The target is a WYL domain-containing protein from Sphingopyxis: MNIIELAVEALDRAIPLCILYEGKPKTIEVHAVGLSVKDNAPVIRGFQIDGEASRPLPCWALLRVDKIEEAGFGTPTSDAPRPGYVQGDKQMSKIIREIVL

The starting binder is an antibody Fv, with a heavy chain (HC) and a light chain (LC): VH: EVQLQQSGAELVKPGASVKISCKASGYTFTDYWMNWVKQSRGKSLEWIGYIDPEDGDTNYNQRFKGKATLTVDKSSSTAYIQLNSLTSEDSAVYYCARKKRRRSEGMDYWGQGTSVTVSS VL: DIVMTQTTSSLSASLGDRVTISCRASQDIVRVLNWYQQKPDGTVKLLLYYASRLASGVPSRFSGSGSGTDYSLTISNLEPEDIATYYCQQDFTLSTTFGGGTKLEIK

Numbering is sequential along each chain, and residues without an HC or LC label belong to the target. The site combines a helix carrying I4, E5, V8 and D12, a strand running from S93 to E98, and the loop leading into that strand. CDR-H3 meets the loop and strand, while the LC loops span strand and helix. Every structure and outcome here comes from computation, and no affinity has been measured. Each round is compared with the parent sequence, the best design up to that point.

## Round 1: LC Y50 and F92

In LC Y50→F + LC F92→S, the original tyrosine rests against V8 and the phenylalanine against I4 and I96. The variant scores far below the parent sequence, which stays. No reliable pose emerges. Serine probably leaves the hydrophobic patch between helix and strand uncovered, although the missing tyrosine hydroxyl could also matter.

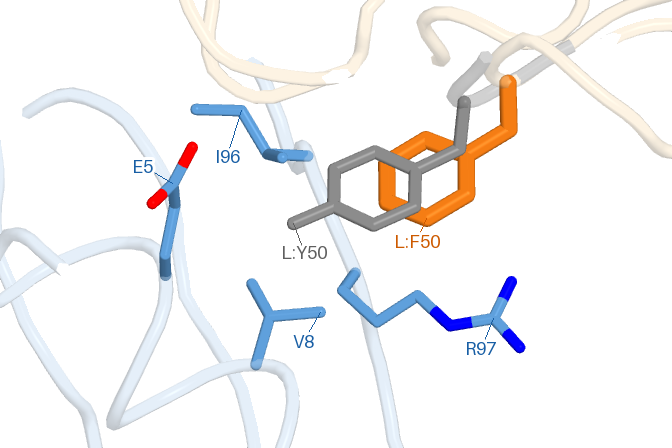
LC Y50→F near E5, V8, I96 and R97, with the old side chain gray, the new one orange and target residues blue. Each close-up shows one of several predicted models, with close polar atoms joined by dashes; the description keeps to bonds found in a majority of the models.

## Round 2: HC R102 and LC T93

HC R102→H + LC T93→V alters two hydrogen-bonding residues. The arginine bonds to the backbone of G88, D89 and M92, leans on S93 and pairs main chain to main chain with I95. The threonine's backbone bonds to K94.

The result is a large predicted loss, and both are discarded. The complex cannot be modelled confidently. Histidine may lack the reach to engage the loop, but valine's share of the loss is unknown.

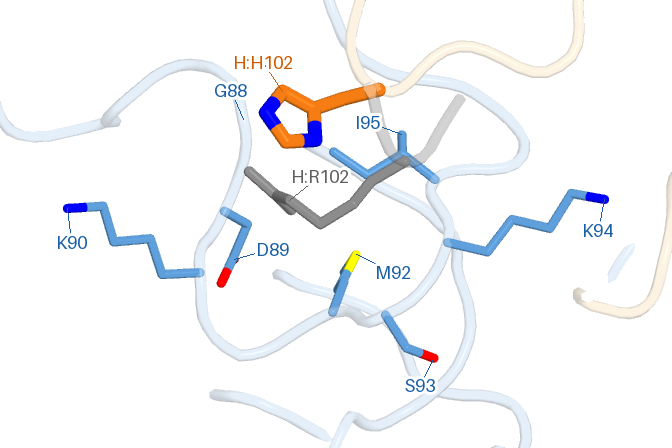
HC R102→H beside G88, D89, K90 and M92 through I95.

## Round 3: LC I29 and T96

LC I29→V + LC T96→L changes positions in CDR-L1 and CDR-L3 that have no consistent contact with the target. The pair scores above the parent sequence and is carried forward. LC V29 still makes no steady contact, and LC L96 only grazes K94. These contacts do not explain the gain, though either substitution might help settle its loop.

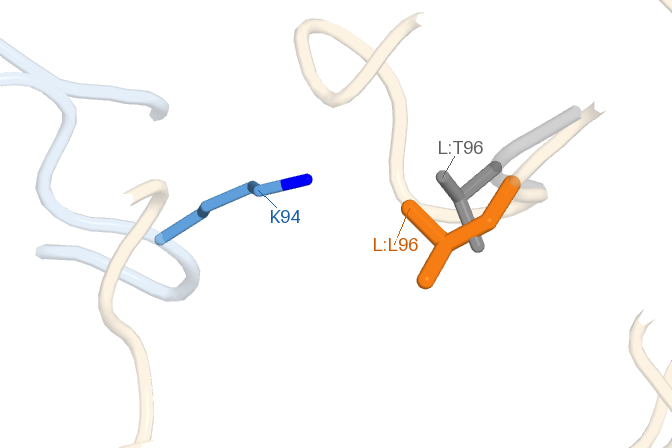
LC T96→L near K94.

## Round 4: LC R53 and L94

In LC R53→N + LC L94→Y, the arginine being replaced forms a salt bridge with D12 and lies against the like-charged R97. The leucine sits against K94.

A large predicted loss follows, leaving the parent sequence in place. Asparagine gives up the salt bridge and just brushes R97, while tyrosine contacts N40 instead of K94. Either missing interaction could be responsible.

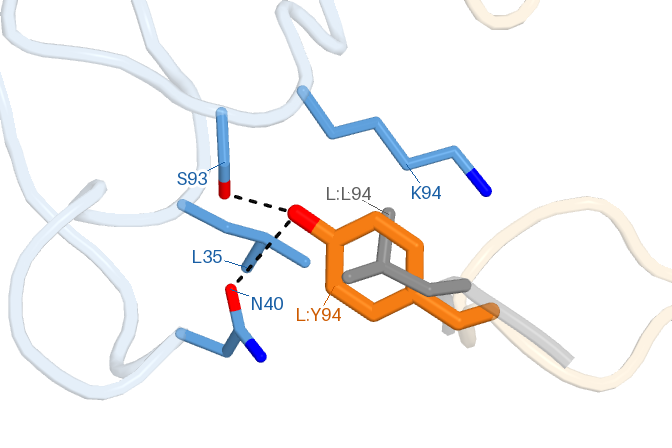
LC L94→Y among L35, N40, S93 and K94.

## Round 5: HC R102

HC R102→Q acts alone on the arginine that bonds to the backbone of G88, D89, M92 and I95. It brings a predicted gain and joins the parent sequence.

Glutamine keeps the bonds to D89, M92 and I95, and now lies against G88 and I95. HC S104 also gains a hydrogen bond to the I95 backbone. Positive charge is evidently dispensable here: a neutral amide can still donate hydrogen bonds, and its smaller size may let CDR-H3 seat better along the strand.

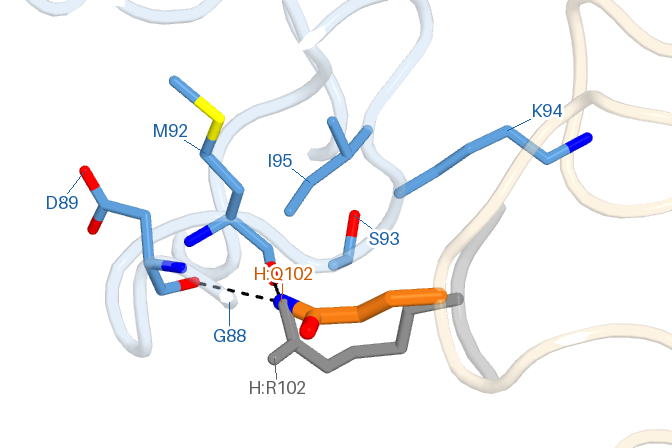
HC R102→Q beside G88, D89 and M92 through I95.

## Round 6: HC Q102 and S104

HC Q102→K + HC S104→T replaces the glutamine bonded to the loop and the serine bonded to the I95 backbone. This variant scores far below the parent sequence and is dropped. Its pose is too uncertain to assign contacts. Lysine lacks the planar hydrogen-bonding group shared by glutamine and arginine, and threonine's extra methyl may crowd the strand. The two effects cannot be separated.

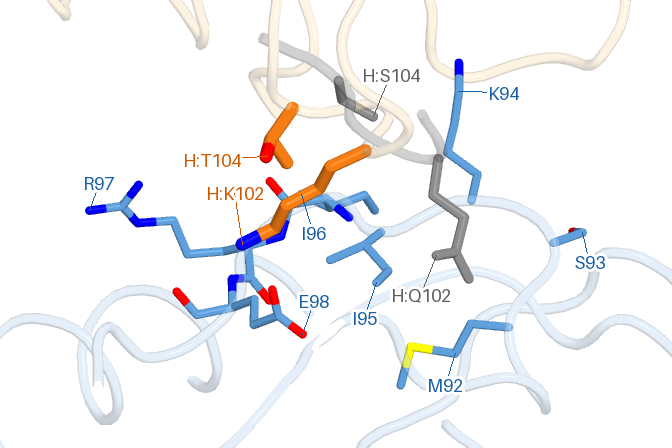
HC Q102→K + HC S104→T overlaid on the parent's pose, beside M92 through E98.

## Round 7: HC S104 and LC L94

HC S104→T + LC L94→W enlarges the serine bonded to I95 and the leucine touching K94. The predicted loss is large, so neither is kept. Again there is no dependable pose. Threonine at HC 104 and an aromatic ring at LC 94 have each now appeared in two losing pairs, which suggests limited room without isolating either.

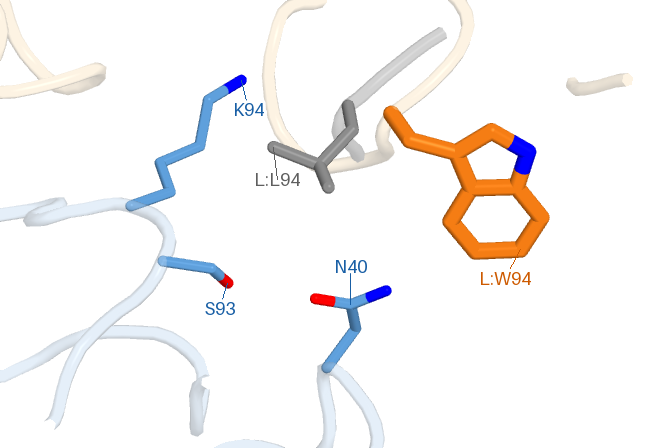
LC L94→W overlaid on the parent's pose, near N40, S93 and K94.

## Round 8: LC V30 and Y50

LC V30→N + LC Y50→R concerns the helix side, where valine contacts N2 and I4 and tyrosine covers V8. The parent sequence stays, as the variant scores far below it. The model finds no convincing arrangement. Polar groups probably make poor partners for I4 and V8, and the arginine could also be repelled by R97.

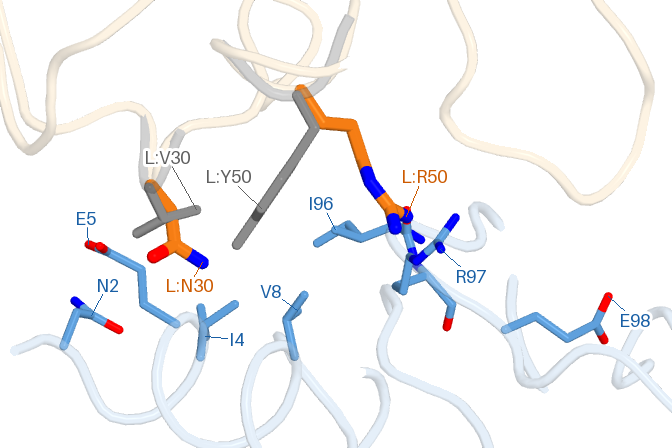
LC V30→N + LC Y50→R overlaid on the parent's pose, near N2, I4, E5, V8, I96, R97 and E98.

## Round 9: HC R103

HC R103→Q replaces an arginine that lies against I95 and forms a salt bridge with E98. The variant scores above the parent sequence and takes its place.

Glutamine preserves the I95 contact and hydrogen-bonds to E98. Elsewhere, LC V30 picks up E5 and LC T93 loses its bond to K94. An exposed salt bridge often contributes little, and shedding positive charge may suit a strand that carries K94 and R97.

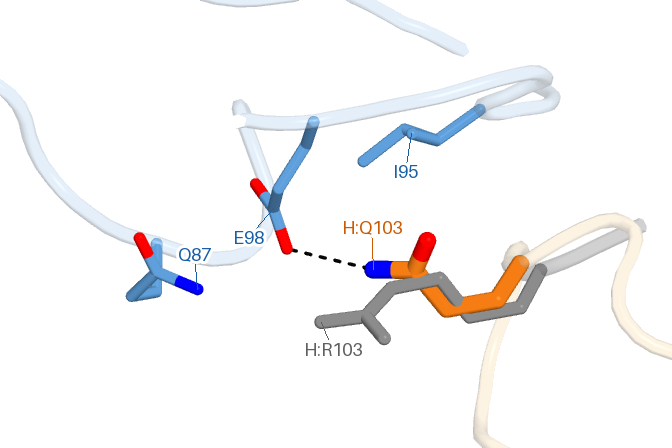
HC R103→Q near Q87, I95 and E98.

## Round 10: HC E105

HC E105→L replaces a glutamate that forms a salt bridge with R97. The prediction is essentially unchanged, and glutamate is retained. Leucine finds no lasting contact, while LC T93 regains its bond to K94. The salt bridge appears to add little, or its removal is offset.

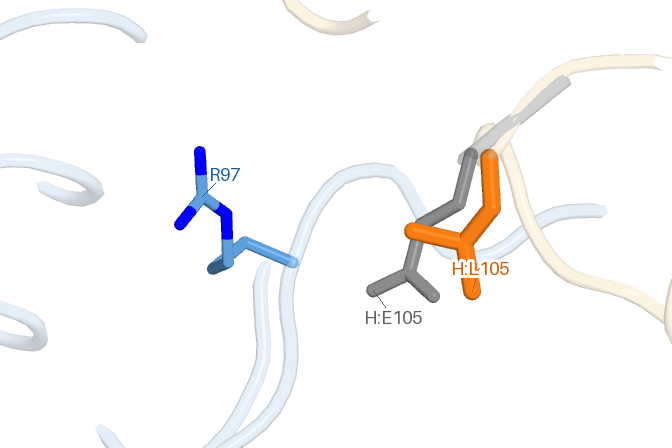
HC E105→L near R97.

## Round 11: HC K99 and LC S95

In HC K99→Q + LC S95→D, the original lysine sits close to the like-charged K94, and the serine has no steady target contact. The outcome is a predicted gain, and both are adopted.

Neither new residue holds a contact with the target. LC D28 and LC T93 recover hydrogen bonds to N2 and K94, respectively, while LC L94 loses a contact with S93. Relief of repulsion near K94 is a plausible cause, but both substitutions make the binder less positive, so neither earns sole credit.

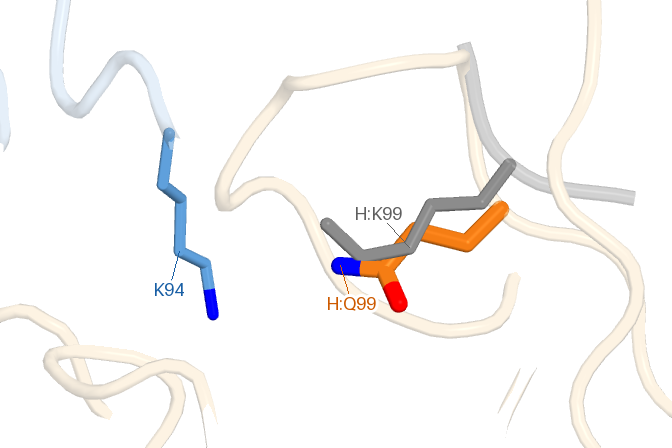
HC K99→Q near K94.

## Round 12: HC E105

HC E105→L returns in the updated parent sequence, where the glutamate has no consistent target contact. It scores about level and is not kept. Leucine makes no steady contact either, and HC S104 gives up a hydrogen bond to I95. This position seems to tolerate either side chain.

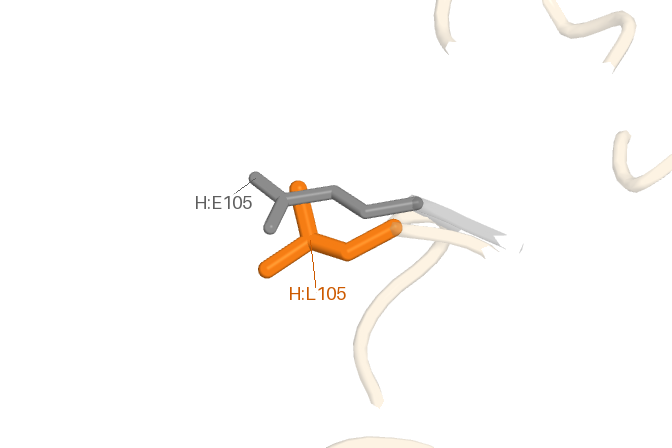
HC E105→L, with no target residue close enough to draw.

## Round 13: LC V30 and T93

LC V30→I + LC T93→E changes the valine against N2 and I4 and the threonine whose backbone bonds to K94. The pair scores far below the parent sequence and is set aside.

Both positions keep those contacts, isoleucine also reaches E5, and LC D28 no longer sits close to the like-charged E5. The contacts offer no clear reason for the loss.

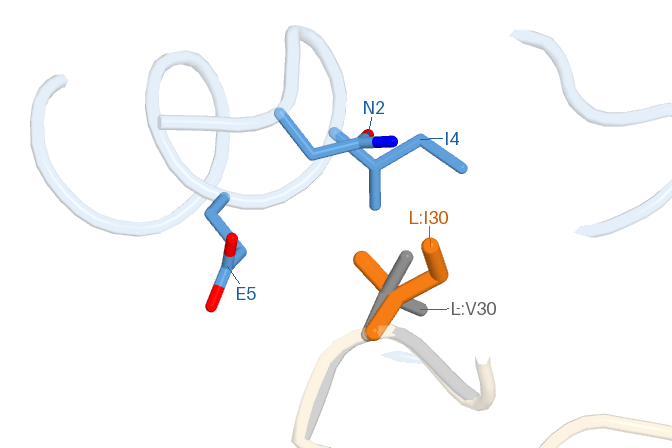
LC V30→I beside N2, I4 and E5.

## Round 14: HC W33

HC W33→I replaces a CDR-H1 tryptophan that makes only glancing contact with S93. It produces a large predicted loss, so tryptophan stays. Isoleucine has no steady target contact, and HC Q102 now touches K94. So faint a lost contact hardly accounts for the result, and the ring may instead support the shape of CDR-H3.

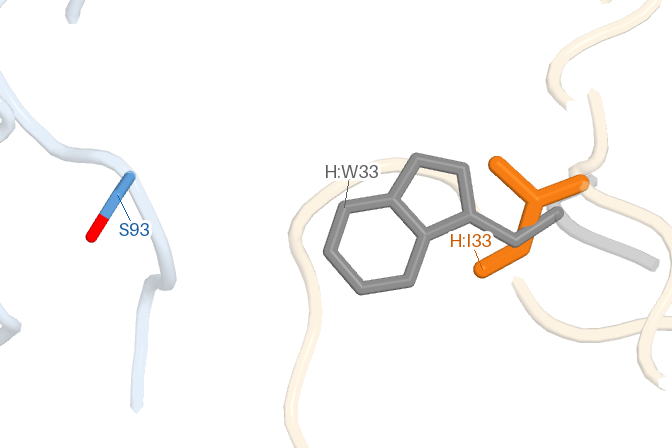
HC W33→I near S93.

## Round 15: HC Q103 and S104

In HC Q103→H + HC S104→D, the original glutamine touches I95 and bonds to E98, and the serine bonds to the I95 backbone. The variant scores far below the parent sequence, and neither substitution is kept.

Histidine retains glutamine's contacts, and LC R53 comes against R97. Aspartate keeps the main-chain pairing with I95, touches K94 and I96, and forms a salt bridge with K94, but lacks serine's additional bond to I95. Confining a carboxylate against the strand may cost more than the salt bridge repays, though histidine could contribute too.

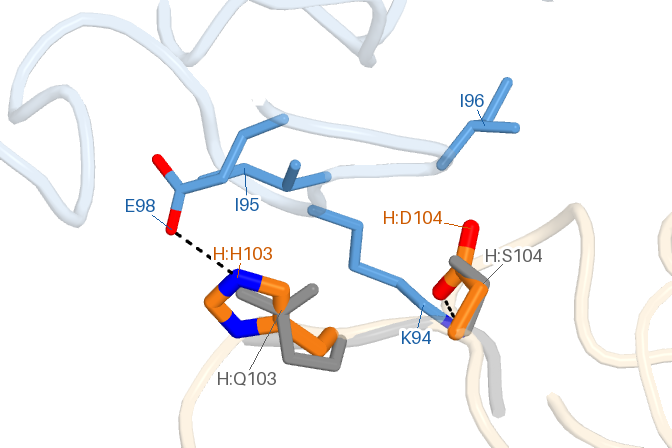
HC Q103→H + HC S104→D beside K94, I95, I96 and E98.

## The resulting design

The best design comes from round 11 and scores far above the start, with a confidently predicted interface. It carries HC K99→Q + HC R102→Q + HC R103→Q + LC I29→V + LC S95→D + LC T96→L.

Its sequence is: VH: EVQLQQSGAELVKPGASVKISCKASGYTFTDYWMNWVKQSRGKSLEWIGYIDPEDGDTNYNQRFKGKATLTVDKSSSTAYIQLNSLTSEDSAVYYCARQKRQQSEGMDYWGQGTSVTVSS VL: DIVMTQTTSSLSASLGDRVTISCRASQDVVRVLNWYQQKPDGTVKLLLYYASRLASGVPSRFSGSGSGTDYSLTISNLEPEDIATYYCQQDFTLDLTFGGGTKLEIK

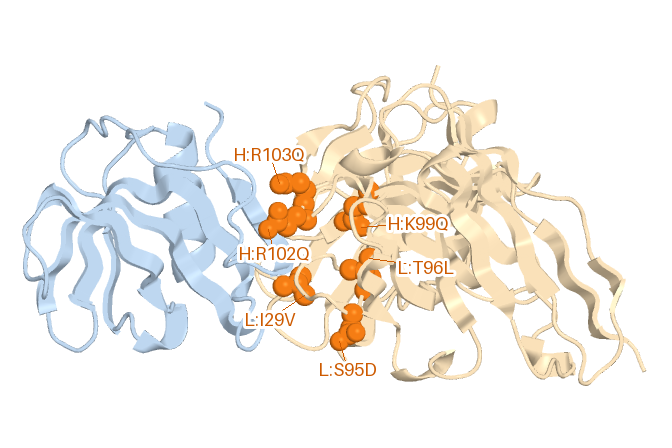
The whole final complex, with the target pale blue, the binder pale orange and side chains that differ from the start as orange spheres.

## What the target wants

Along the loop and strand, the predictions favor neutral hydrogen bonding from CDR-H3. Glutamine outperforms arginine at HC 102, facing the D89 and M92 backbone, and at HC 103, facing E98. A small serine at HC 104 completes the pairing with I95. Around K94, the favored design has less positive charge and keeps the LC D91 salt bridge, the LC T93 backbone bond and leucine at LC 94.

Across the helix and I96, the modelled interface rests on aliphatic and aromatic side chains: LC V30 on I4, LC V32 on I96, LC F92 on both, and LC Y50 on V8. LC R53 pairs with D12 at the edge. HC W33 is worth keeping despite its faint contact, whereas HC 105 accepts glutamate or leucine.

The predictions argue against polar replacements on the hydrophobic patch, histidine or lysine at HC 102, and larger side chains at HC 104 or LC 94. These cautions all come from paired substitutions, so they are less certain than the single-substitution results.